The starting design is a 121-residue nanobody modelled against a bacterial DUF2442 domain-containing protein. None of these binders has been made or tested, so structures and outcomes alike are computed.

Target sequence: MPGTITLEAEVTNISKHCFWLLLGNEELAVSFNDFPWFKNATVEQLTDIQWPSADHLYWPKLDIDLSVQSIRNPAAFPLVSKT

Starting nanobody: QVQLQESGGGLVQPGGSLRLSCAASGGAFSSYAMSWVRQAPGEGREWVSSIGRRSYTTVYADSVKGRFTIARDNVKNTLYLLMDSLKSDDTAVYYCAKNDGAFGRGYFLHWGQGTQVTVSS

Predicted starting complex, target first:
Amino acid sequence: MPGTITLEAEVTNISKHCFWLLLGNEELAVSFNDFPWFKNATVEQLTDIQWPSADHLYWPKLDIDLSVQSIRNPAAFPLVSKT
Amino acid sequence: QVQLQESGGGLVQPGGSLRLSCAASGGAFSSYAMSWVRQAPGEGREWVSSIGRRSYTTVYADSVKGRFTIARDNVKNTLYLLMDSLKSDDTAVYYCAKNDGAFGRGYFLHWGQGTQVTVSS
């Protein structure tokens, strides 16, 4: 069976508006308007990402947790932090 | 499942200081981000501050930036909010909450019971 140690997430593209994640067969845009705390991240910080379970992402160098559901449907998770 | 209990609220004069505490139990405190959220009478809930699981990242609402400090102690399983230069519009019930969806997006399924902070002359 696929184990949690073999799940790989990859940052595939970065633009001024968003960055893109590849999670298995799914590609997701992470908008800086919806997730503004990534906007000033270095490439090293942003591309160092862990995917410990199907709905959970963690950036260890930024100390940021996100659910995958919040990326797919950010409207269900109201923005509170502007920075 | 995680359980949260706030303390440290009270009555204080404008310009005063308070330290709020939030004791966490029933879960791995060091494996999730935490937030403070407040609710003034007759108003909706307002996010105040969040801290990453390792204390590396802290963020604040503009209304409290420079006056409030969020901190955590992962050995004691305790979250803190250090509140300085308090104003009357800081009067609210303060809740600690586990971030259940996204850092910086307000999805909170696990809350404490709240502690009252009242700032009045």

Numbering is sequential along each chain, with no antibody scheme, and residues are the binder's unless marked as the target's. CDR2 gathers around target Asp63, while CDR3 makes backbone hydrogen bonds to target Asp65, Ser67, Pro78, Val80 and Ser81. Phe103 rests on target Trp37 and Ile64, Arg105 reaches between the target loops carrying Asp34 and Phe77, and framework Trp47 covers target Val80 and Ser81. Each candidate is compared with the template, the best design so far.

## Candidate 1: R53L and R54Y

In CDR2, Arg53 hydrogen-bonds to target His56 and forms a salt bridge with target Asp65, and both arginines touch target Tyr58 and Asp63. The candidate ranks far worse. No reliable pose emerges, but two largely hydrophobic replacements may suit this acidic strand poorly.

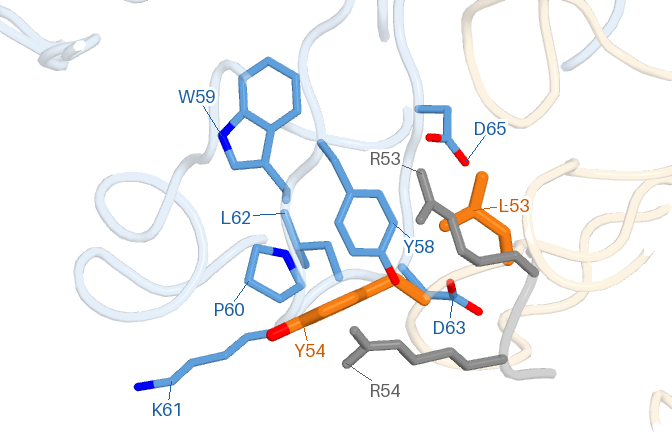
R53L and R54Y laid onto the template's pose, with old side chains gray, new ones orange and target residues, including Tyr58, Asp63 and Asp65, blue. Throughout, dashed lines are the polar contacts of just the one model drawn; some don't hold up in repeat predictions, and the text doesn't count them.

## Candidate 2: R53Q and A102G

Arg53, the partner of target His56 and Asp65, changes along with CDR3's Ala102, which only grazes target Asp65, Leu66 and Ser70. This pair is predicted to bind better and becomes the template.

Gln53 gives up the salt bridge and the bond to target His56 but keeps target Tyr58 and Asp63. Val59 now meets target Trp37, and Phe103 gains a hydrogen bond to target Asp65, though Arg54, Gly101 and Gly104 lose hydrogen bonds. Gly102 still touches little, so it may help by letting the loop settle, but neither swap can be credited alone.

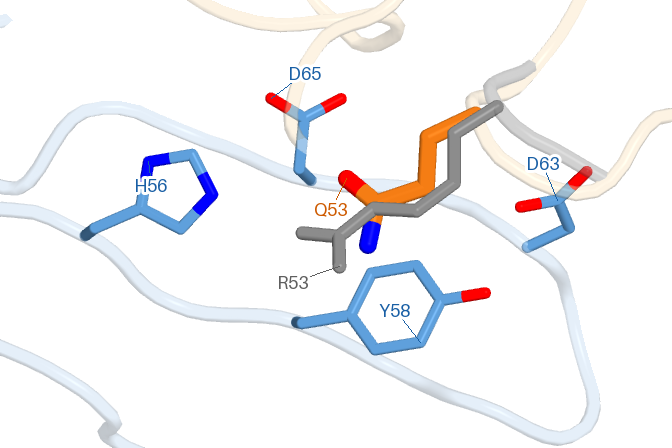
R53Q beside target His56, Tyr58, Asp63 and Asp65.

## Candidate 3: G104F and Y107E

In the template's CDR3, Gly104 pairs its backbone with target Asp65, and Tyr107 lies against target Phe77 and Pro78. The modelled interaction gets weaker. Phe104 reaches target Trp37, but Phe103 loses that contact, and Glu107 finds no steady partner. The new ring may simply displace its neighbour.

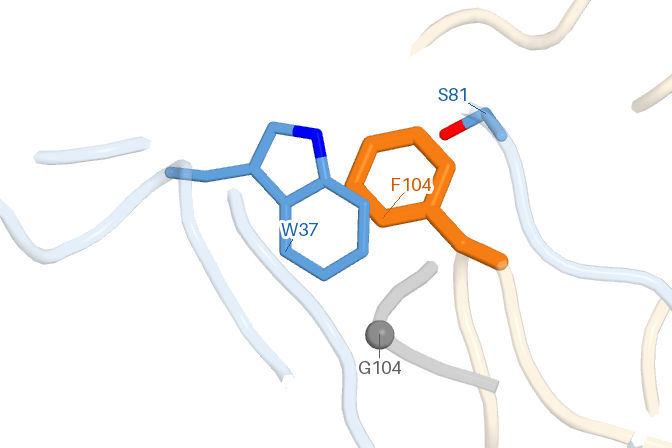
G104F near target Trp37 and Ser81, with the template laid onto the new pose.

## Candidate 4: V59F and Y107E

Val59 in CDR2 touches target Trp37, while Tyr107 covers target Phe77 and Pro78. Predicted binding is far worse, and the model cannot place the binder confidently. Phenylalanine could crowd the tryptophan, and glutamate is probably a poor match for two nonpolar rings.

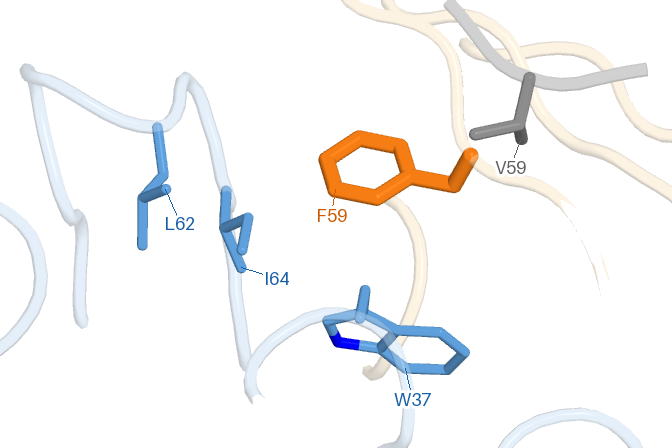
V59F with target Trp37, Leu62 and Ile64.

## Candidate 5: N99I and G104I

Both swaps are in CDR3, where Asn99 has no steady target contact and Gly104 offers a backbone bond to target Asp65. The result ranks better, so both isoleucines join R53Q and A102G in the template.

Both pack against target Val80. Ile104 also touches target Trp37, without displacing Phe103, and pairs its backbone with target Val80. Asp100 takes over from Tyr107 against target Phe77. The likely gain is burial of a hydrophobic patch, although each isoleucine's share is unknown.

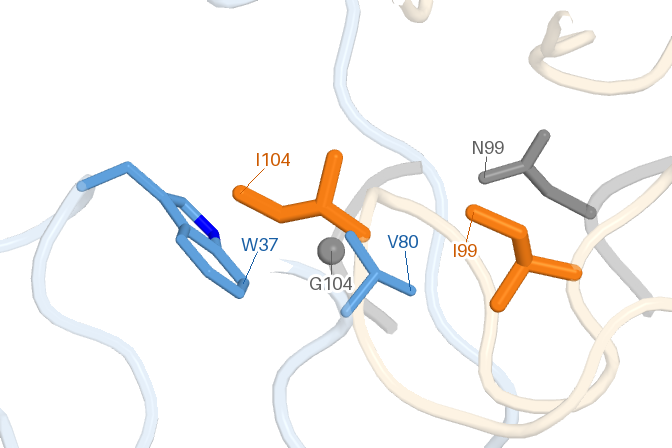
N99I and G104I at target Trp37 and Val80, with the previous template laid onto the new pose.

## Candidate 6: Y56L and G102D

CDR2's Tyr56 lies against target Lys61 and Asp63, and Gly102 skims the target strand from Asp65 to Ser67. Together the swaps rank far worse, leaving no dependable pose. Aspartate might be cramped or repelled by nearby target acids, and leucine may not replace the ring's packing.

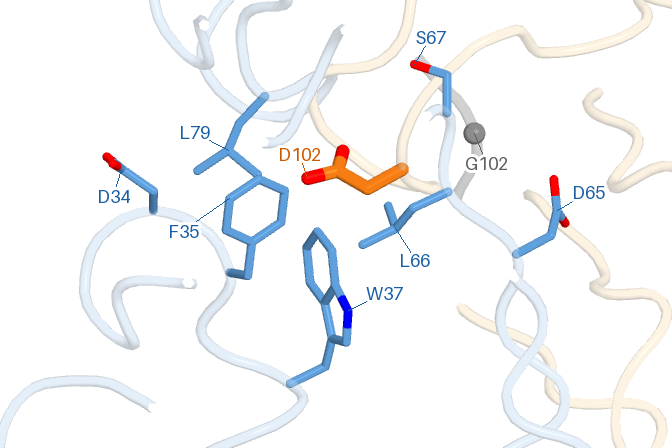
G102D laid onto the template's pose near target Asp34, Trp37 and Asp65.

## Candidate 7: G101Q and G106M

These CDR3 glycines bond through their backbones, Gly101 to target Ser67 and Ser70, and Gly106 to target Pro78. The candidate is predicted to bind far worse. Its placement is uncertain, but added side chains could prevent the close approach those bonds require.

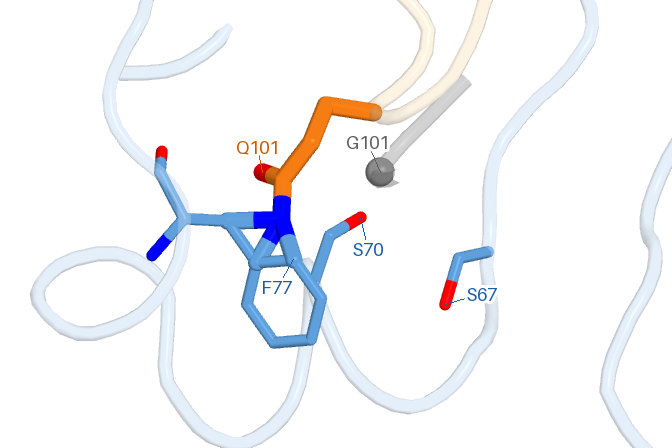
G101Q beside target Ser67, Ser70 and Phe77.

## Candidate 8: Q53N and D100W

Gln53 rests on target Tyr58 and has a backbone bond to target Asp63, while Asp100 touches target Phe77. The modelled interaction becomes much weaker, with no trustworthy pose. Asparagine may fall short of the tyrosine, or tryptophan may be too bulky for this part of CDR3.

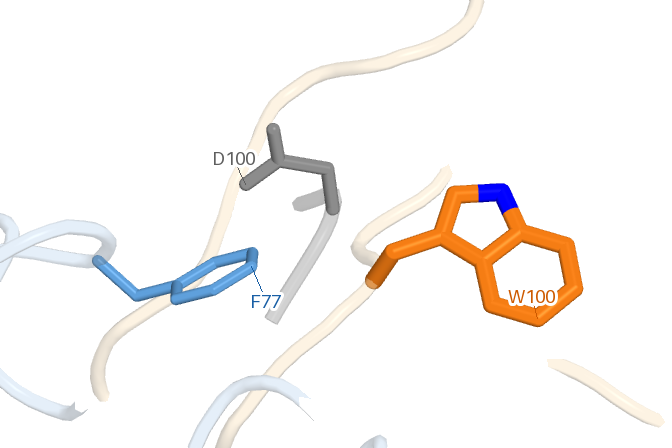
D100W laid onto the template's pose beside target Phe77.

## Candidate 9: Q53R and I104P

Gln53, on target Tyr58, returns to arginine, and proline replaces Ile104, which contacts target Trp37 and Val80. This ranks far worse and yields no clear pose. Proline restricts the backbone and lacks an amide hydrogen, so it plausibly disrupts the pairing with target Val80.

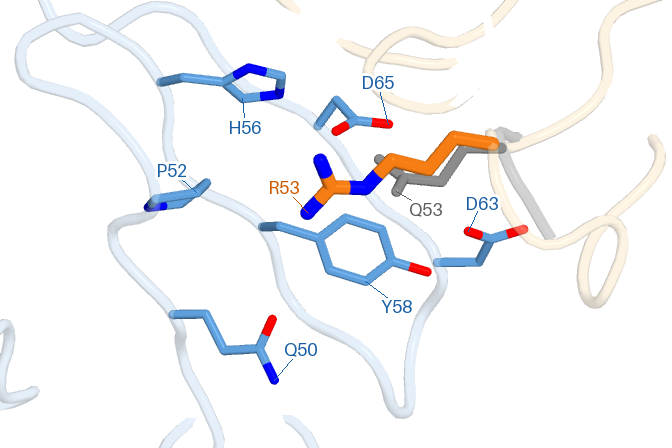
Q53R among target His56, Tyr58, Asp63 and Asp65.

## Candidate 10: Y32H and Q53R

Tyr32 in CDR1 leans on target His56, and Gln53 on target Tyr58. Predicted binding falls sharply. Arg53 recovers its salt bridge with target Asp65, but His32 has no steady contact, and both Arg53 and Arg54 are off target Tyr58. The charge pair apparently cannot make up for the lost packing.

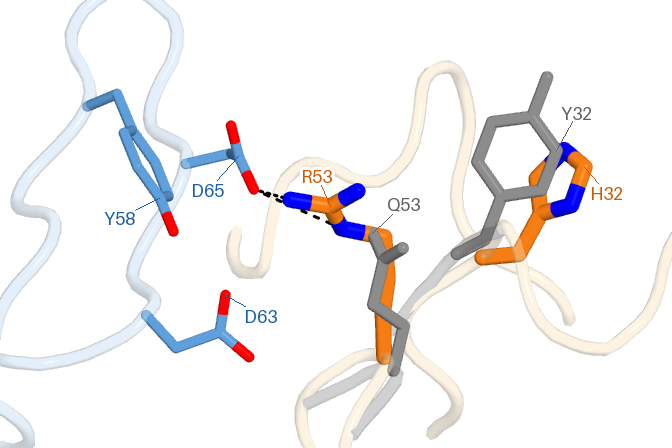
Y32H and Q53R with target Tyr58, Asp63 and Asp65, the template laid onto the new pose.

## Candidate 11: G52Q and D100I

CDR2's Gly52 just brushes target Asp63, and Asp100 sits against target Phe77. The pair ranks far below the template. With no reliable pose, contacts cannot explain the drop, though glutamine might crowd CDR2.

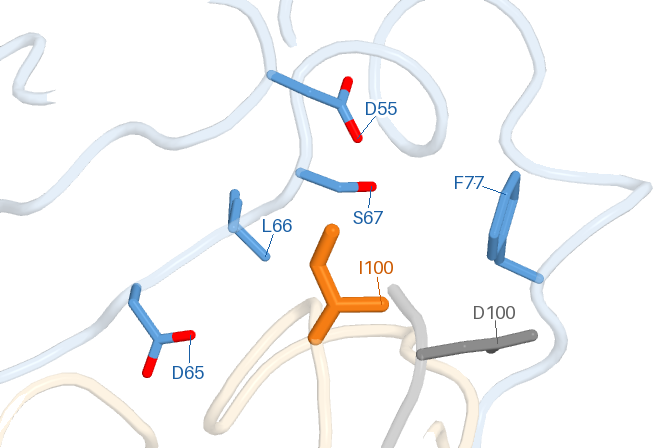
D100I laid onto the template's pose near target Asp65, Ser67 and Phe77.

## Candidate 12: S55W and F108I

Ser55 in CDR2 makes a backbone bond to target Asp63, and Phe108 in CDR3 helps cover target Val80. The model predicts much poorer binding and settles on no firm pose. Tryptophan could distort the CDR2 turn, while isoleucine may not reach as far as the ring it replaces.

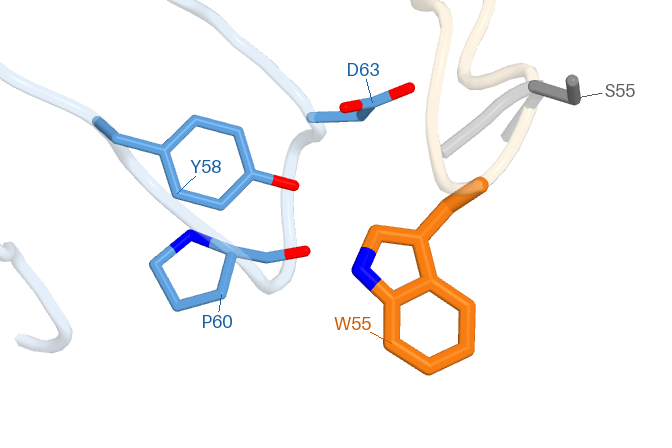
S55W near target Tyr58, Pro60 and Asp63.

## Candidate 13: A33N and I104Y

CDR1's Ala33 has a backbone bond to target Asp65, and Ile104 bridges target Trp37 and Val80. This candidate ranks far worse, and its pose is unresolved. Tyrosine, like phenylalanine earlier, may be too large at position 104, though each came with a second swap.

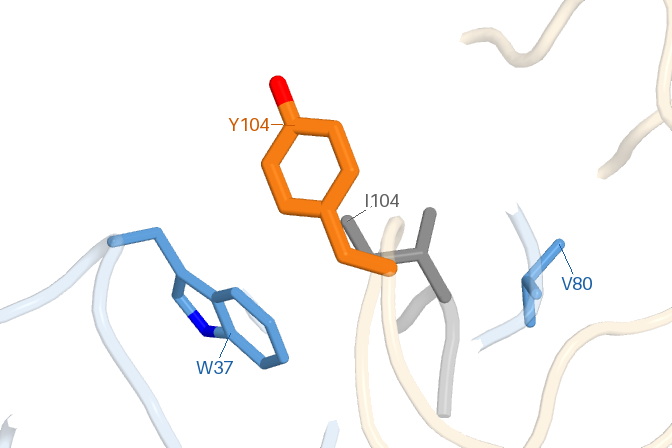
I104Y beside target Trp37 and Val80.

## Candidate 14: D100F and F103M

Asp100 touches target Phe77, and Phe103 nestles against target Trp37 and Ile64. The modelled interaction gets far weaker.

Phe100 lies instead on target Asp55, His56 and Ser67, Met103 only grazes target Trp37, and Ile99 leaves target Val80. Gln53 gains contact with target Asp65, and Tyr107 with target Phe77, but these seem a poor trade for the central hydrophobic packing.

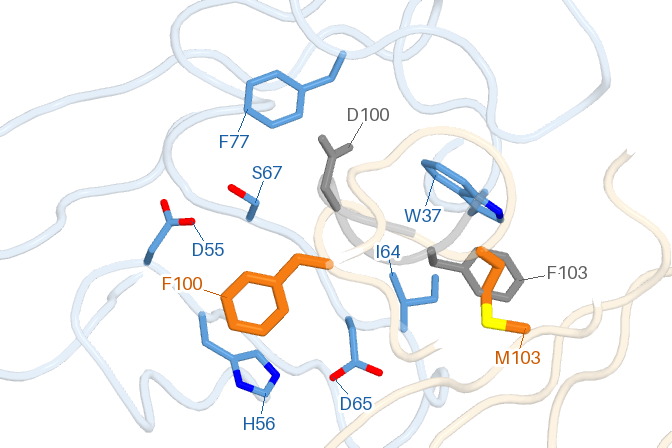
D100F and F103M with target Trp37, Asp55, His56, Ile64 and Phe77.

## Candidate 15: G102R and Y107H

Gly102 lightly contacts target Asp65 through Ser67, and Tyr107 rests on target Pro78. Binding is predicted to be far worse, without a credible pose. Arginine may not fit where glycine sits, and histidine offers less nonpolar surface than tyrosine.

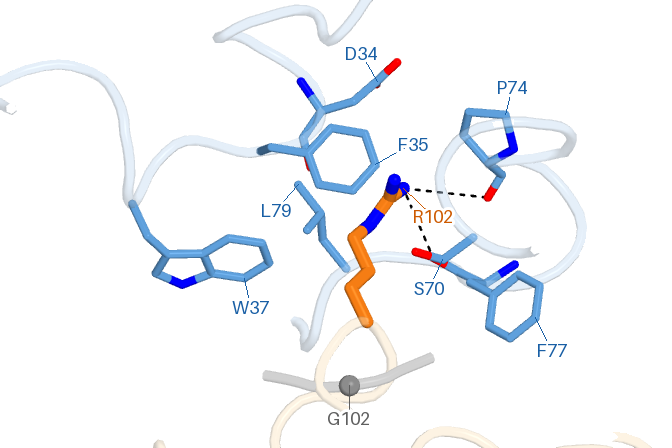
G102R among target Asp34, Phe35, Trp37 and Phe77.

## Candidate 16: S55G and G102A

Ser55, backbone-bonded to target Asp63, loses its side chain, and Gly102, close to target Leu66, reverts to alanine. The candidate ranks far worse. Gly55 keeps the bond and Ala102 packs against target Leu66, but Asp100 loses target Phe77. Such modest changes do not explain so large a drop, and altered loop geometry is one possibility.

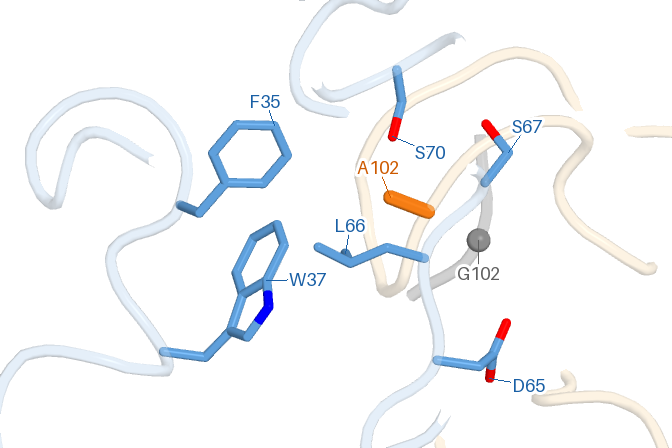
G102A near target Trp37, Asp65, Leu66 and Ser67.

## Candidate 17: F103M and Y107I

Two CDR3 rings are replaced: Phe103, on target Trp37 and Ile64, and Tyr107, on target Pro78. A much weaker modelled interaction follows, with no secure placement. Flexible methionine and branched isoleucine probably cannot reproduce the flat faces of those rings.

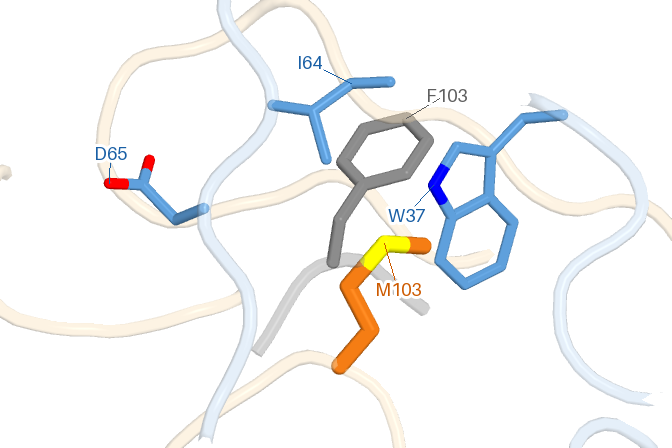
F103M beside target Trp37, Ile64 and Asp65.

## Candidate 18: F103M and R105Y

Phe103, on target Trp37 and Ile64, changes together with Arg105, which hydrogen-bonds to the backbones of target Asp34, Pro74 and Phe77. The ranking is far worse, and the pose is uncertain. Tyrosine is unlikely to replace arginine's spread of hydrogen-bond donors, but the other F103M candidates fare poorly too, so its effect cannot be separated.

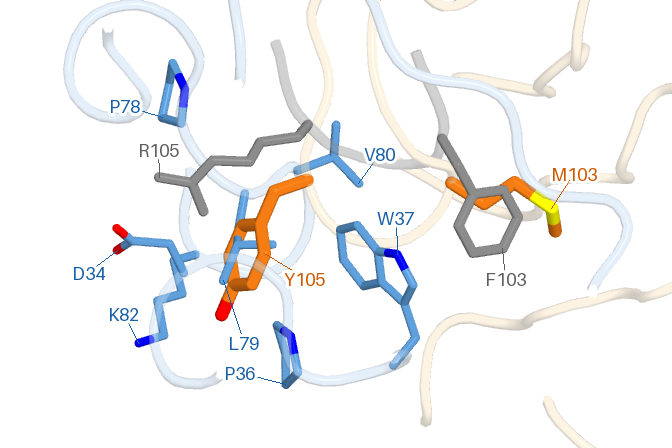
F103M and R105Y laid onto the template's pose near target Asp34, Trp37, Pro78 and Leu79.

## Candidate 19: Q53R and R54S

Gln53 and Arg54 both lie against target Tyr58 and make backbone bonds to target Asp63. This pair is predicted to bind far worse. There is no dependable pose to inspect, but serine is probably too short to keep the packing on the tyrosine.

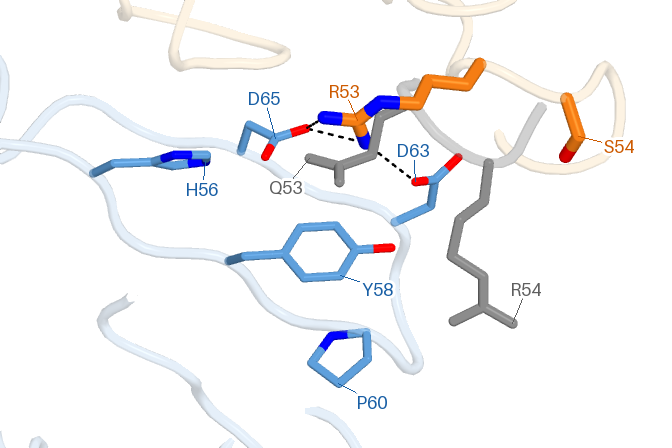
Q53R and R54S with target His56, Tyr58, Asp63 and Asp65.

## What this target wants

The best design is candidate 5, carrying R53Q, N99I, A102G and G104I. It ranks far better than the start, and its predicted interface is moderately confident.

Final nanobody: QVQLQESGGGLVQPGGSLRLSCAASGGAFSSYAMSWVRQAPGEGREWVSSIGQRSYTTVYADSVKGRFTIARDNVKNTLYLLMDSLKSDDTAVYYCAKIDGGFIRGYFLHWGQGTQVTVSS

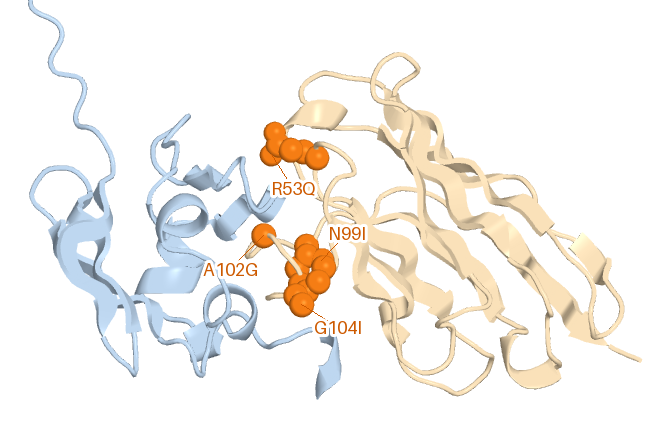
The final complex, with the target pale blue, the binder pale orange and side chains that differ from the start as orange spheres.

Every swap comes paired with another, so preferences at single positions are inferences. The predictions favor hydrophobic cover over target Trp37, Ile64 and Val80, with an aromatic ring at binder position 103 and isoleucines at 99 and 104, supported by Trp47 and Phe108. They also favor keeping Arg105 to bond with the target's backbone, Tyr107 on target Pro78, and glycines at 101, 102 and 106, where CDR3 runs close to the target.

In CDR2, the predictions favor an intact set of backbone bonds around target Asp63, with Gln53 and Arg54 long enough to lie on target Tyr58 and Tyr56 against target Lys61. Nearby, CDR1's Tyr32 covers target His56. The salt bridge from position 53 appears dispensable.

The models argue against adding side chains at the CDR3 glycines, putting proline or an aromatic ring at 104, replacing Asp100 with a large hydrophobic residue, or giving up Phe103 or Tyr107. Extra hydrophobic bulk appears to pay where it covers target Trp37 and Val80 while leaving the central packing in place.